A histidine on one strand of an alpha hydrolase from Euryarchaeota marks the site explored here, with a 64-residue minibinder lying across it. All structures and binding outcomes below were computed by a model, and none was measured in an experiment.

Target sequence, possibly a single domain: MRTAVLFSGGKDSSLSALMLSKYFEVELLTFTFGLSQNWRSAERSAKRLGLPHKKIDFGSGVIEEATDMMIKDAFPRNGLNLVHKKALEIVANRRFLSTSAKEYEIIADGTRRDDISPQLTLAEVRSLEDSYGVHYVRPLLGFGRKLIDELAGRFFIVSEGENLPERADYEGEIRCYMRENYDEEMVEKIFPSRHVHSRVLGLKSCRSFNSGATFGST

Starting binder: MSKEELRKEKKEIYKKLAKIIRDFLPEVFGFNGGIKILDKLIEISDTKDDDEVQQMKQKVISAL

Predicted complex (target, then binder):
Amino acid sequence: MRTAVLFSGGKDSSLSALMLSKYFEVELLTFTFGLSQNWRSAERSAKRLGLPHKKIDFGSGVIEEATDMMIKDAFPRNGLNLVHKKALEIVANRRFLSTSAKEYEIIADGTRRDDISPQLTLAEVRSLEDSYGVHYVRPLLGFGRKLIDELAGRFFIVSEGENLPERADYEGEIRCYMRENYDEEMVEKIFPSRHVHSRVLGLKSCRSFNSGATFGST
Amino acid sequence: MSKEELRKEKKEIYKKLAKIIRDFLPEVFGFNGGIKILDKLIEISDTKDDDEVQQMKQKVISAL
């Protein structure tokens, strides 16, 4: 089954992709509003993971609708859920031109147990799946932060920080849009000022586990 | 695609996800943590009443 993983290049989406790649044909998808080249940081991470990658454009109107909702709410949750639901619908509707067959049977992301947003309700998931004839899969939904950090530490080389450049998640471009169309005070009102982000730089070397070319047991 | 075909595919996908969870569990999880993750997976799959899914759950628990 062909599987699209919504991919930011962080620990959560990278771990979800690695797990699913055991049984499914995984392709990594990074969405952009067309406001930056930040999606290229996720492309680099995908290449280092050895998984195929595509950039997908939201098209016009999505970022405006999401930001209007965030401003009305004074909180990002509903706007992020709207954006994420739109991303899922775009992927679910993709077809091969030649056969009209679904491009993906499975759509997945890195959503975990303690995520506040984006997170679809079970009813929203059923509606998406029934409407498009696809499966939306969240392999990490039972996983907490501690467990994900442990697994990510075993499999990935990870960089972490508050000031990671070229963020490939939805928030990165939304912040840029708000700065240009409002001000920094609006951004700080909507989004937390401090947030630790991760970037997966690649898989840990198999040479340390499989090869005698590096020092083994001695 | 019919609703019946979609449900059949979902069941097969979630049986594979249970095997993935099993393969990751022995190295990292405590027994109770692994059971909670598997139960959440079954809940979100909407397959808890399926005999094959419950049988797979018991096999994964027995491997813990």

The binder's first helix ran from the target's H135 past Y23, a loop reached L147, and the second helix met L141 through F143. Each variant was made from the template, the best design so far, and compared with it.

## I44M

The binder's I44, in the second helix, rested on the target's L141. With I44M, predicted affinity was about unchanged. Methionine kept the contact, apparently an adequate hydrophobic substitute.

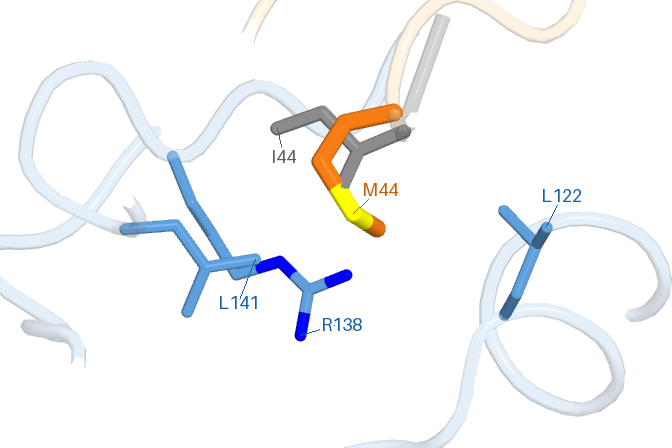
I44M near the target's L122, R138 and L141, with the old side chain gray, the new one orange and target residues blue. The close-ups each come from a single predicted structure, whose polar contacts are dashed; the description keeps to bonds found in a majority of the models.

## F24M

The binder's F24, in the first helix, touched the target's M19 and F155. F24M came out about level by the score. Methionine reached M19, L151 and F215, suggesting that a flexible nonpolar chain could replace the ring.

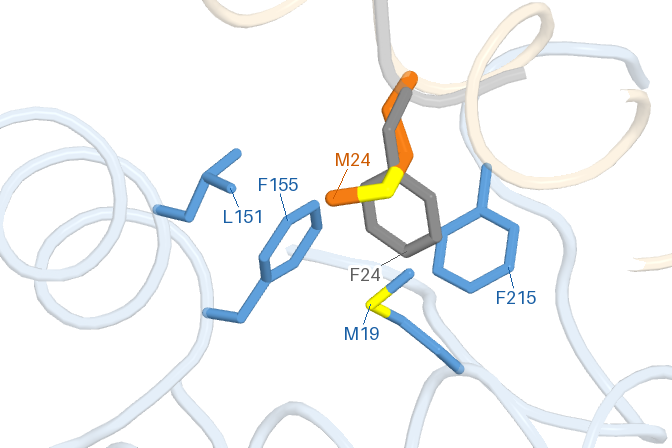
F24M beside the target's M19, L151, F155 and F215.

## L6F and D23E

In the first helix, L6 lay against the target's G133 and H135, while D23 formed a salt bridge with its K22. Together, L6F and D23E barely moved predicted affinity. The ring added target E129 and V134, and glutamate kept the bridge and hydrogen-bonded to Y23, but extra contacts brought no evident gain.

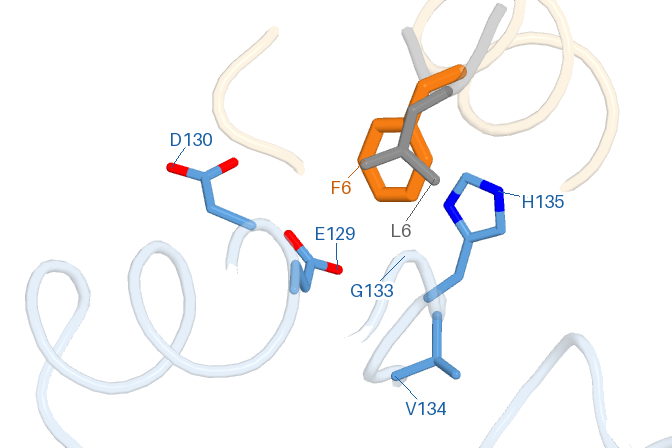
L6F beside the target's E129, G133, V134 and H135.

## T47L

The binder's loop residue T47 had no lasting contact with the target. T47L was predicted to strengthen binding and became the template. Leucine made no lasting contact either. Elsewhere, binder P26 gained target L147 and binder V28 lost E150, which does not clearly explain the gain.

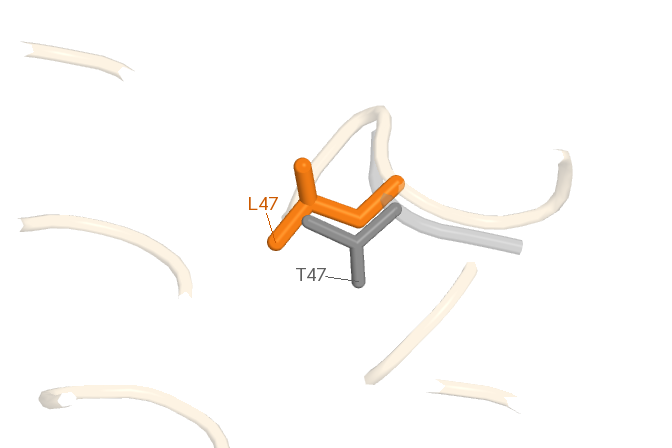
T47L, with no target residue near enough to draw.

## I13S

The first helix's I13 nestled among the target's M1, F24, I106 and H135. With I13S, predicted affinity fell sharply, and the model could not place the binder reliably. Serine was probably too small and polar for this largely hydrophobic pocket.

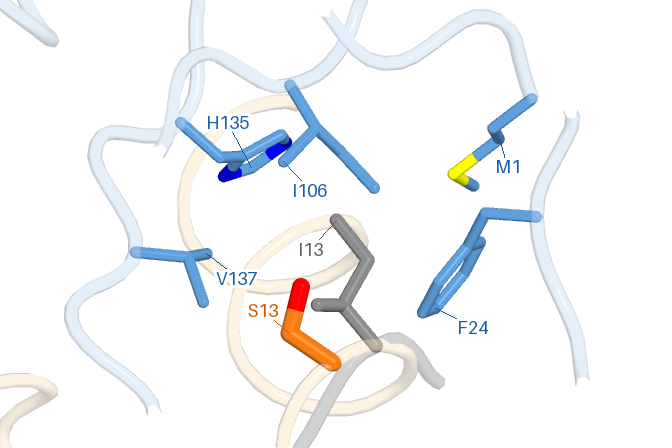
I13S overlaid on the earlier pose, among the target's M1, F24, I106 and H135.

## L25I and E27Y

In the binder's loop, L25 grazed the target's L147, and E27 had no regular partner. The variant with L25I and E27Y was far inferior by the score, and its placement was uncertain. Such sparse contacts offer little explanation, though the loop's shape may have changed.

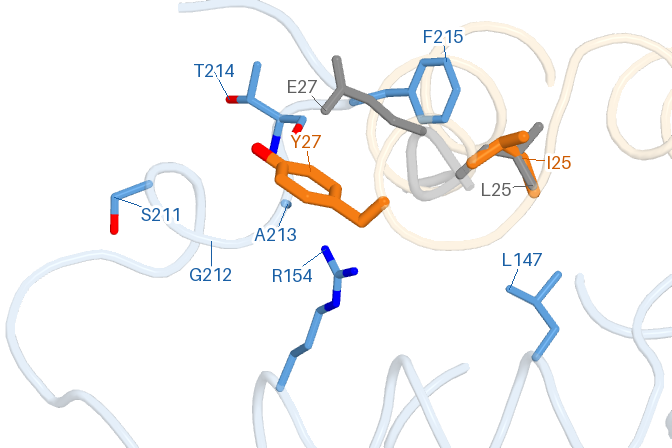
L25I and E27Y overlaid on the earlier pose, near the target's L147, R154 and F215.

## L17V and L25R

The first helix's L17 leaned on the target's V137, while L25 only brushed L147. Combining L17V and L25R was predicted to weaken binding greatly, leaving no trustworthy pose. Valine may have fallen short of V137, or replacing L25 may have unsettled the loop.

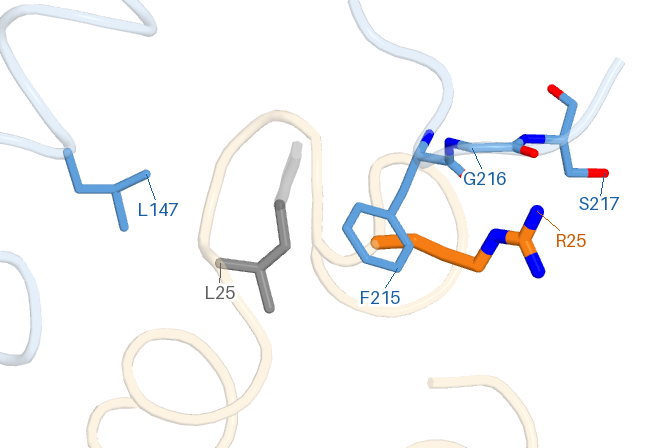
L25R overlaid on the earlier pose, near the target's L147, F215 and G216.

## D23T and F29E

The binder's D23 paired with the target's K22, and its loop residue F29 covered L147. Predicted affinity fell with D23T and F29E. Neither new residue held a contact, and binder P26 also left L147. Losing the salt bridge, the hydrophobic cover or both could account for this.

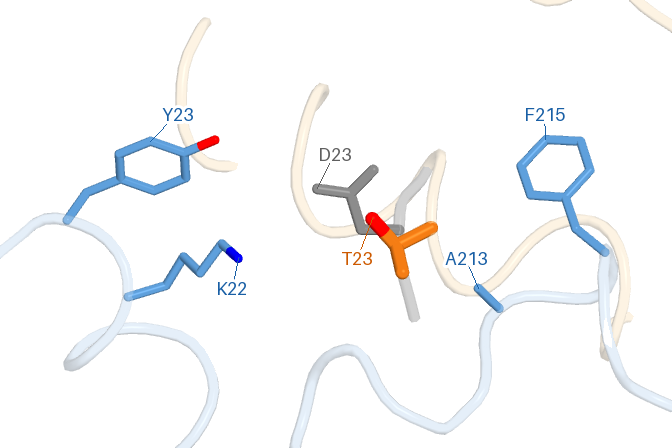
D23T near the target's K22 and Y23.

## L25V and E27Q

L25V and E27Q changed the loop's light touch on target L147 and its unpartnered glutamate. The result was far inferior by the score. Neither replacement engaged the target consistently. Every variant replacing L25 had fared badly, hinting at a structural role, although each carried a second edit.

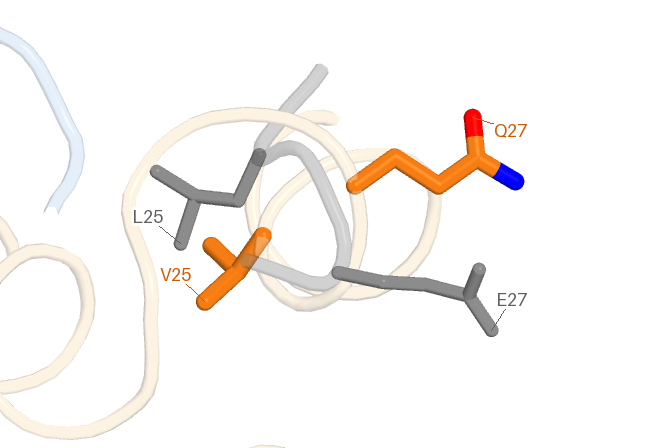
L25V and E27Q, with the old binder overlaid on the new pose and no target residue near enough to draw.

## F24Y and I37M

The binder's F24 touched target M19, F155 and A213, and the second helix's I37 met F143. With F24Y and I37M, predicted affinity fell steeply. The binder shifted: tyrosine hydrogen-bonded to K22 and touched F209, while methionine kept F143. Binder L17, I21 and D23 lost V137, F143 and K22, respectively. The new hydroxyl may have favored a poorer position, but I37M could also have contributed.

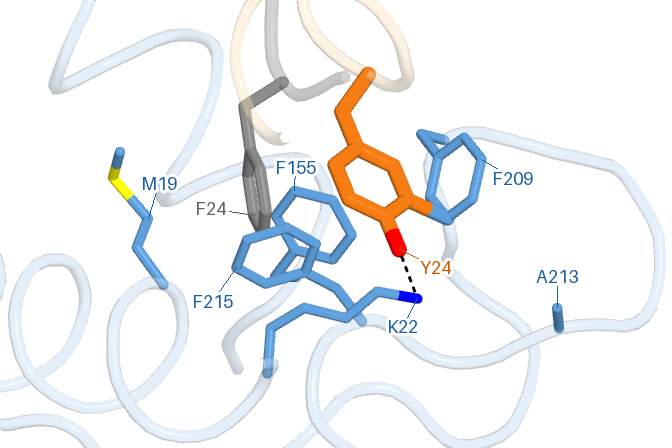
F24Y near the target's M19, K22, F155 and F209.

## K40Q

The second helix's K40 lay along the target's L141 and G142. K40Q was predicted to weaken binding. Glutamine traded that packing for a hydrogen bond to the G142 backbone, suggesting that lysine's long hydrocarbon stem was worth more.

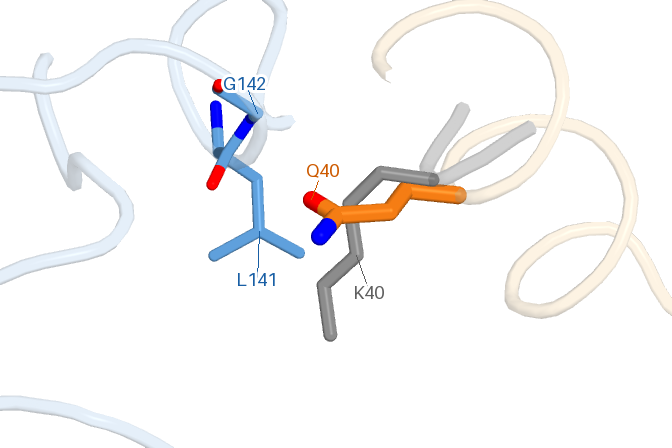
K40Q beside the target's L141 and G142.

## I13T

I13T altered the binder's contact with target M1, F24, I106 and H135. Predicted affinity fell drastically, and no dependable pose emerged. Threonine branches like isoleucine but, like serine, is smaller and carries a hydroxyl, so the pocket probably needed nonpolar bulk.

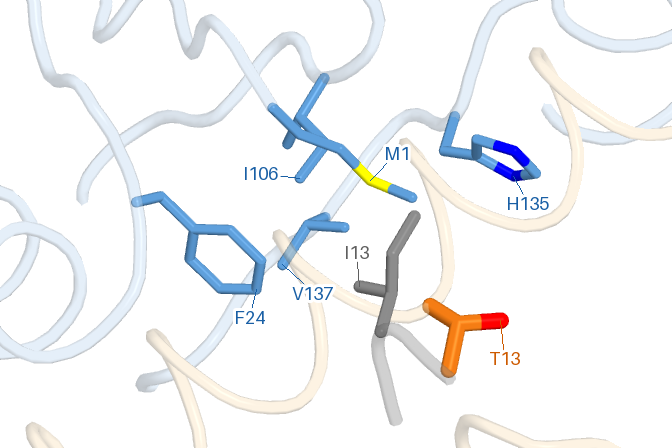
I13T overlaid on the earlier pose, among the target's M1, F24, I106 and H135.

## L6F and D46G

The binder's L6 touched target G133 and H135, and its loop residue D46 formed a salt bridge with R126. The variant with L6F and D46G was superior by the score and became the template. The ring again added E129 and V134, while glycine gave up the bridge. L6F had brought no gain alongside D23E, so glycine's flexibility may have helped, but neither edit was tested alone.

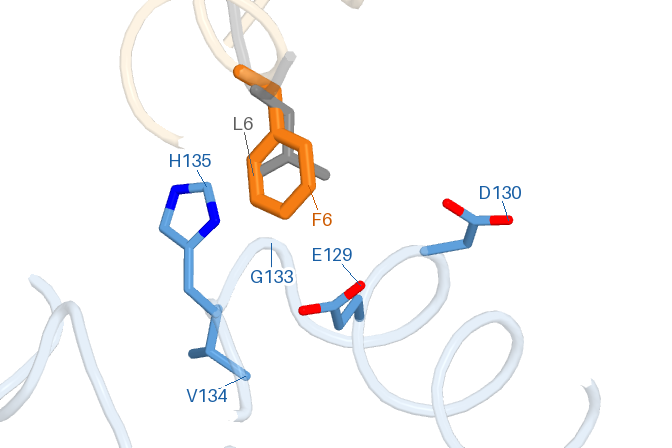
L6F against the target's E129, G133, V134 and H135.

## F29D and I37Y

The binder's F29 and I37 rested on the target's L147 and F143, respectively. F29D with I37Y was predicted to weaken binding substantially. Aspartate lost L147, and tyrosine moved to R138, P139 and L141. Binder I21, P26 and K40 also lost contacts, though L25 gained F143 and L147. As with F29E, an acid probably suited L147 poorly, and the bulky tyrosine may have added disruption.

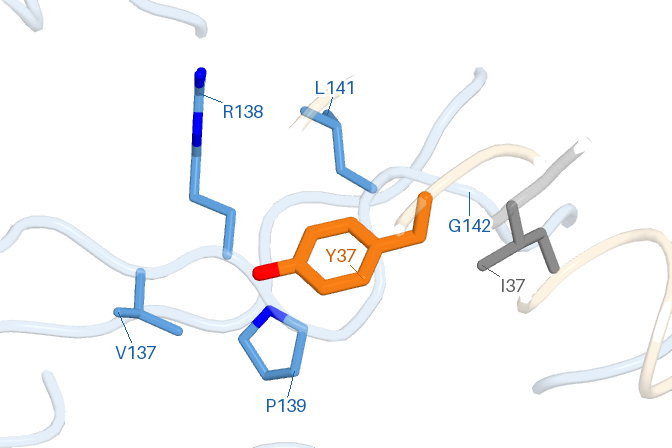
I37Y near the target's R138, P139 and L141, with the old binder overlaid on the new pose.

## K19I and I44D

The first helix's K19 skimmed target Y23, while I44 touched L122 and L141. Predicted affinity rose with K19I and I44D, and both were carried forward. Isoleucine settled against the Y23 ring. Aspartate kept L141, formed a salt bridge with R138 and made a backbone hydrogen bond with R126. Either edit could explain the gain, which came despite binder K10 now sitting near the similarly charged R126.

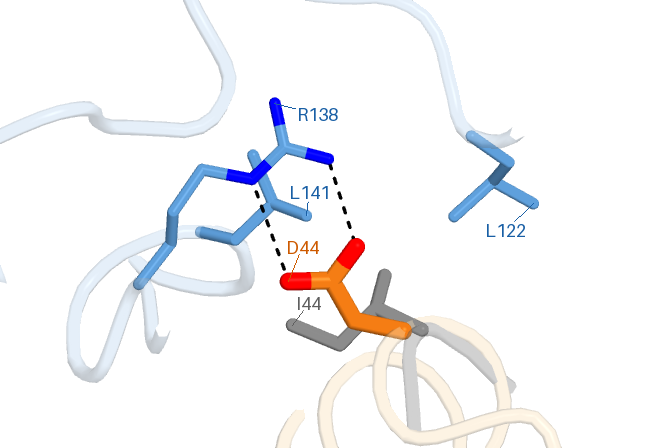
I44D beside the target's L122, R138 and L141.

## I20T and D23E

The binder's I20 touched target M19 and Y23, and D23 paired with K22. I20T with D23E left predicted affinity roughly where it was. Threonine touched M19 and K22, and glutamate preserved the bridge. Binder F6, L17 and I19 lost E129, V137 and Y23, respectively, so those contacts seemed dispensable here.

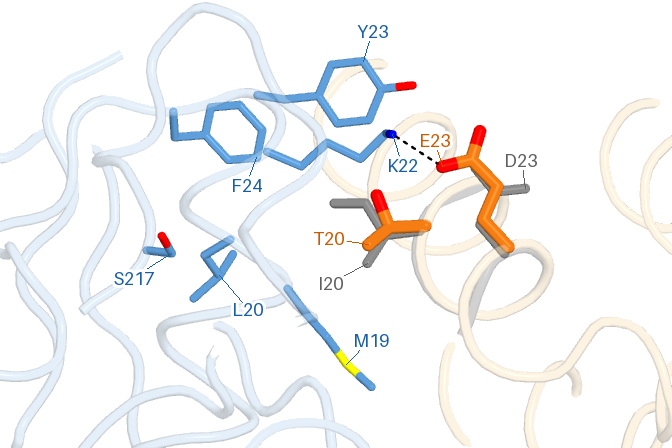
I20T and D23E near the target's M19, K22 and Y23.

## L41V

The second helix's L41 had no persistent target partner. L41V was about even by the score, so the template stayed. Valine just reached R138 and P139, while binder D44 gained L122 and L17 lost V137, small changes that may have balanced out.

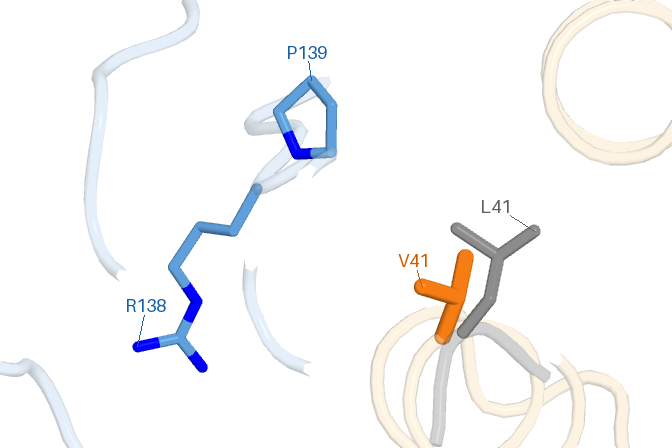
L41V near the target's R138 and P139.

## What the predictions favor

The best design carried L6F, K19I, I44D, D46G and T47L. It was far superior to the start by the score, with a confidently predicted interface.

Final binder: MSKEEFRKEKKEIYKKLAIIIRDFLPEVFGFNGGIKILDKLIEDSGLKDDDEVQQMKQKVISAL

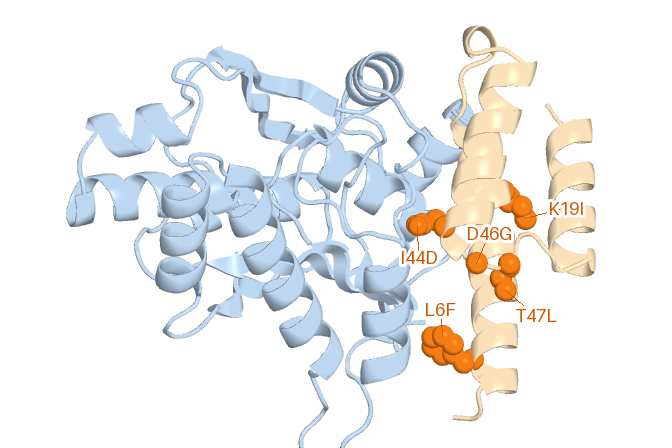
The final complex, with the target pale blue, the binder pale orange and side chains changed from the start as orange spheres.

The predictions most clearly favor nonpolar bulk at binder position 13, filling the pocket of target M1, F24, I106 and H135, where serine and threonine should be avoided. They also favor lysine over glutamine at 40, along target L141 and G142, and accept phenylalanine or methionine at 24, against M19.

Paired edits give more tentative guidance. They support an acid at binder position 23 for target K22, aspartate at 44 for R138, and hydrophobic side chains at 6 for H135, 19 for Y23, 29 for L147 and 37 for F143. They argue against acids at 29, tyrosine at 24 or 37, valine at 17 and replacing L25. Away from direct contact, the predictions favor leucine at 47 and allow glycine at 46, so positions outside the interface deserve attention too.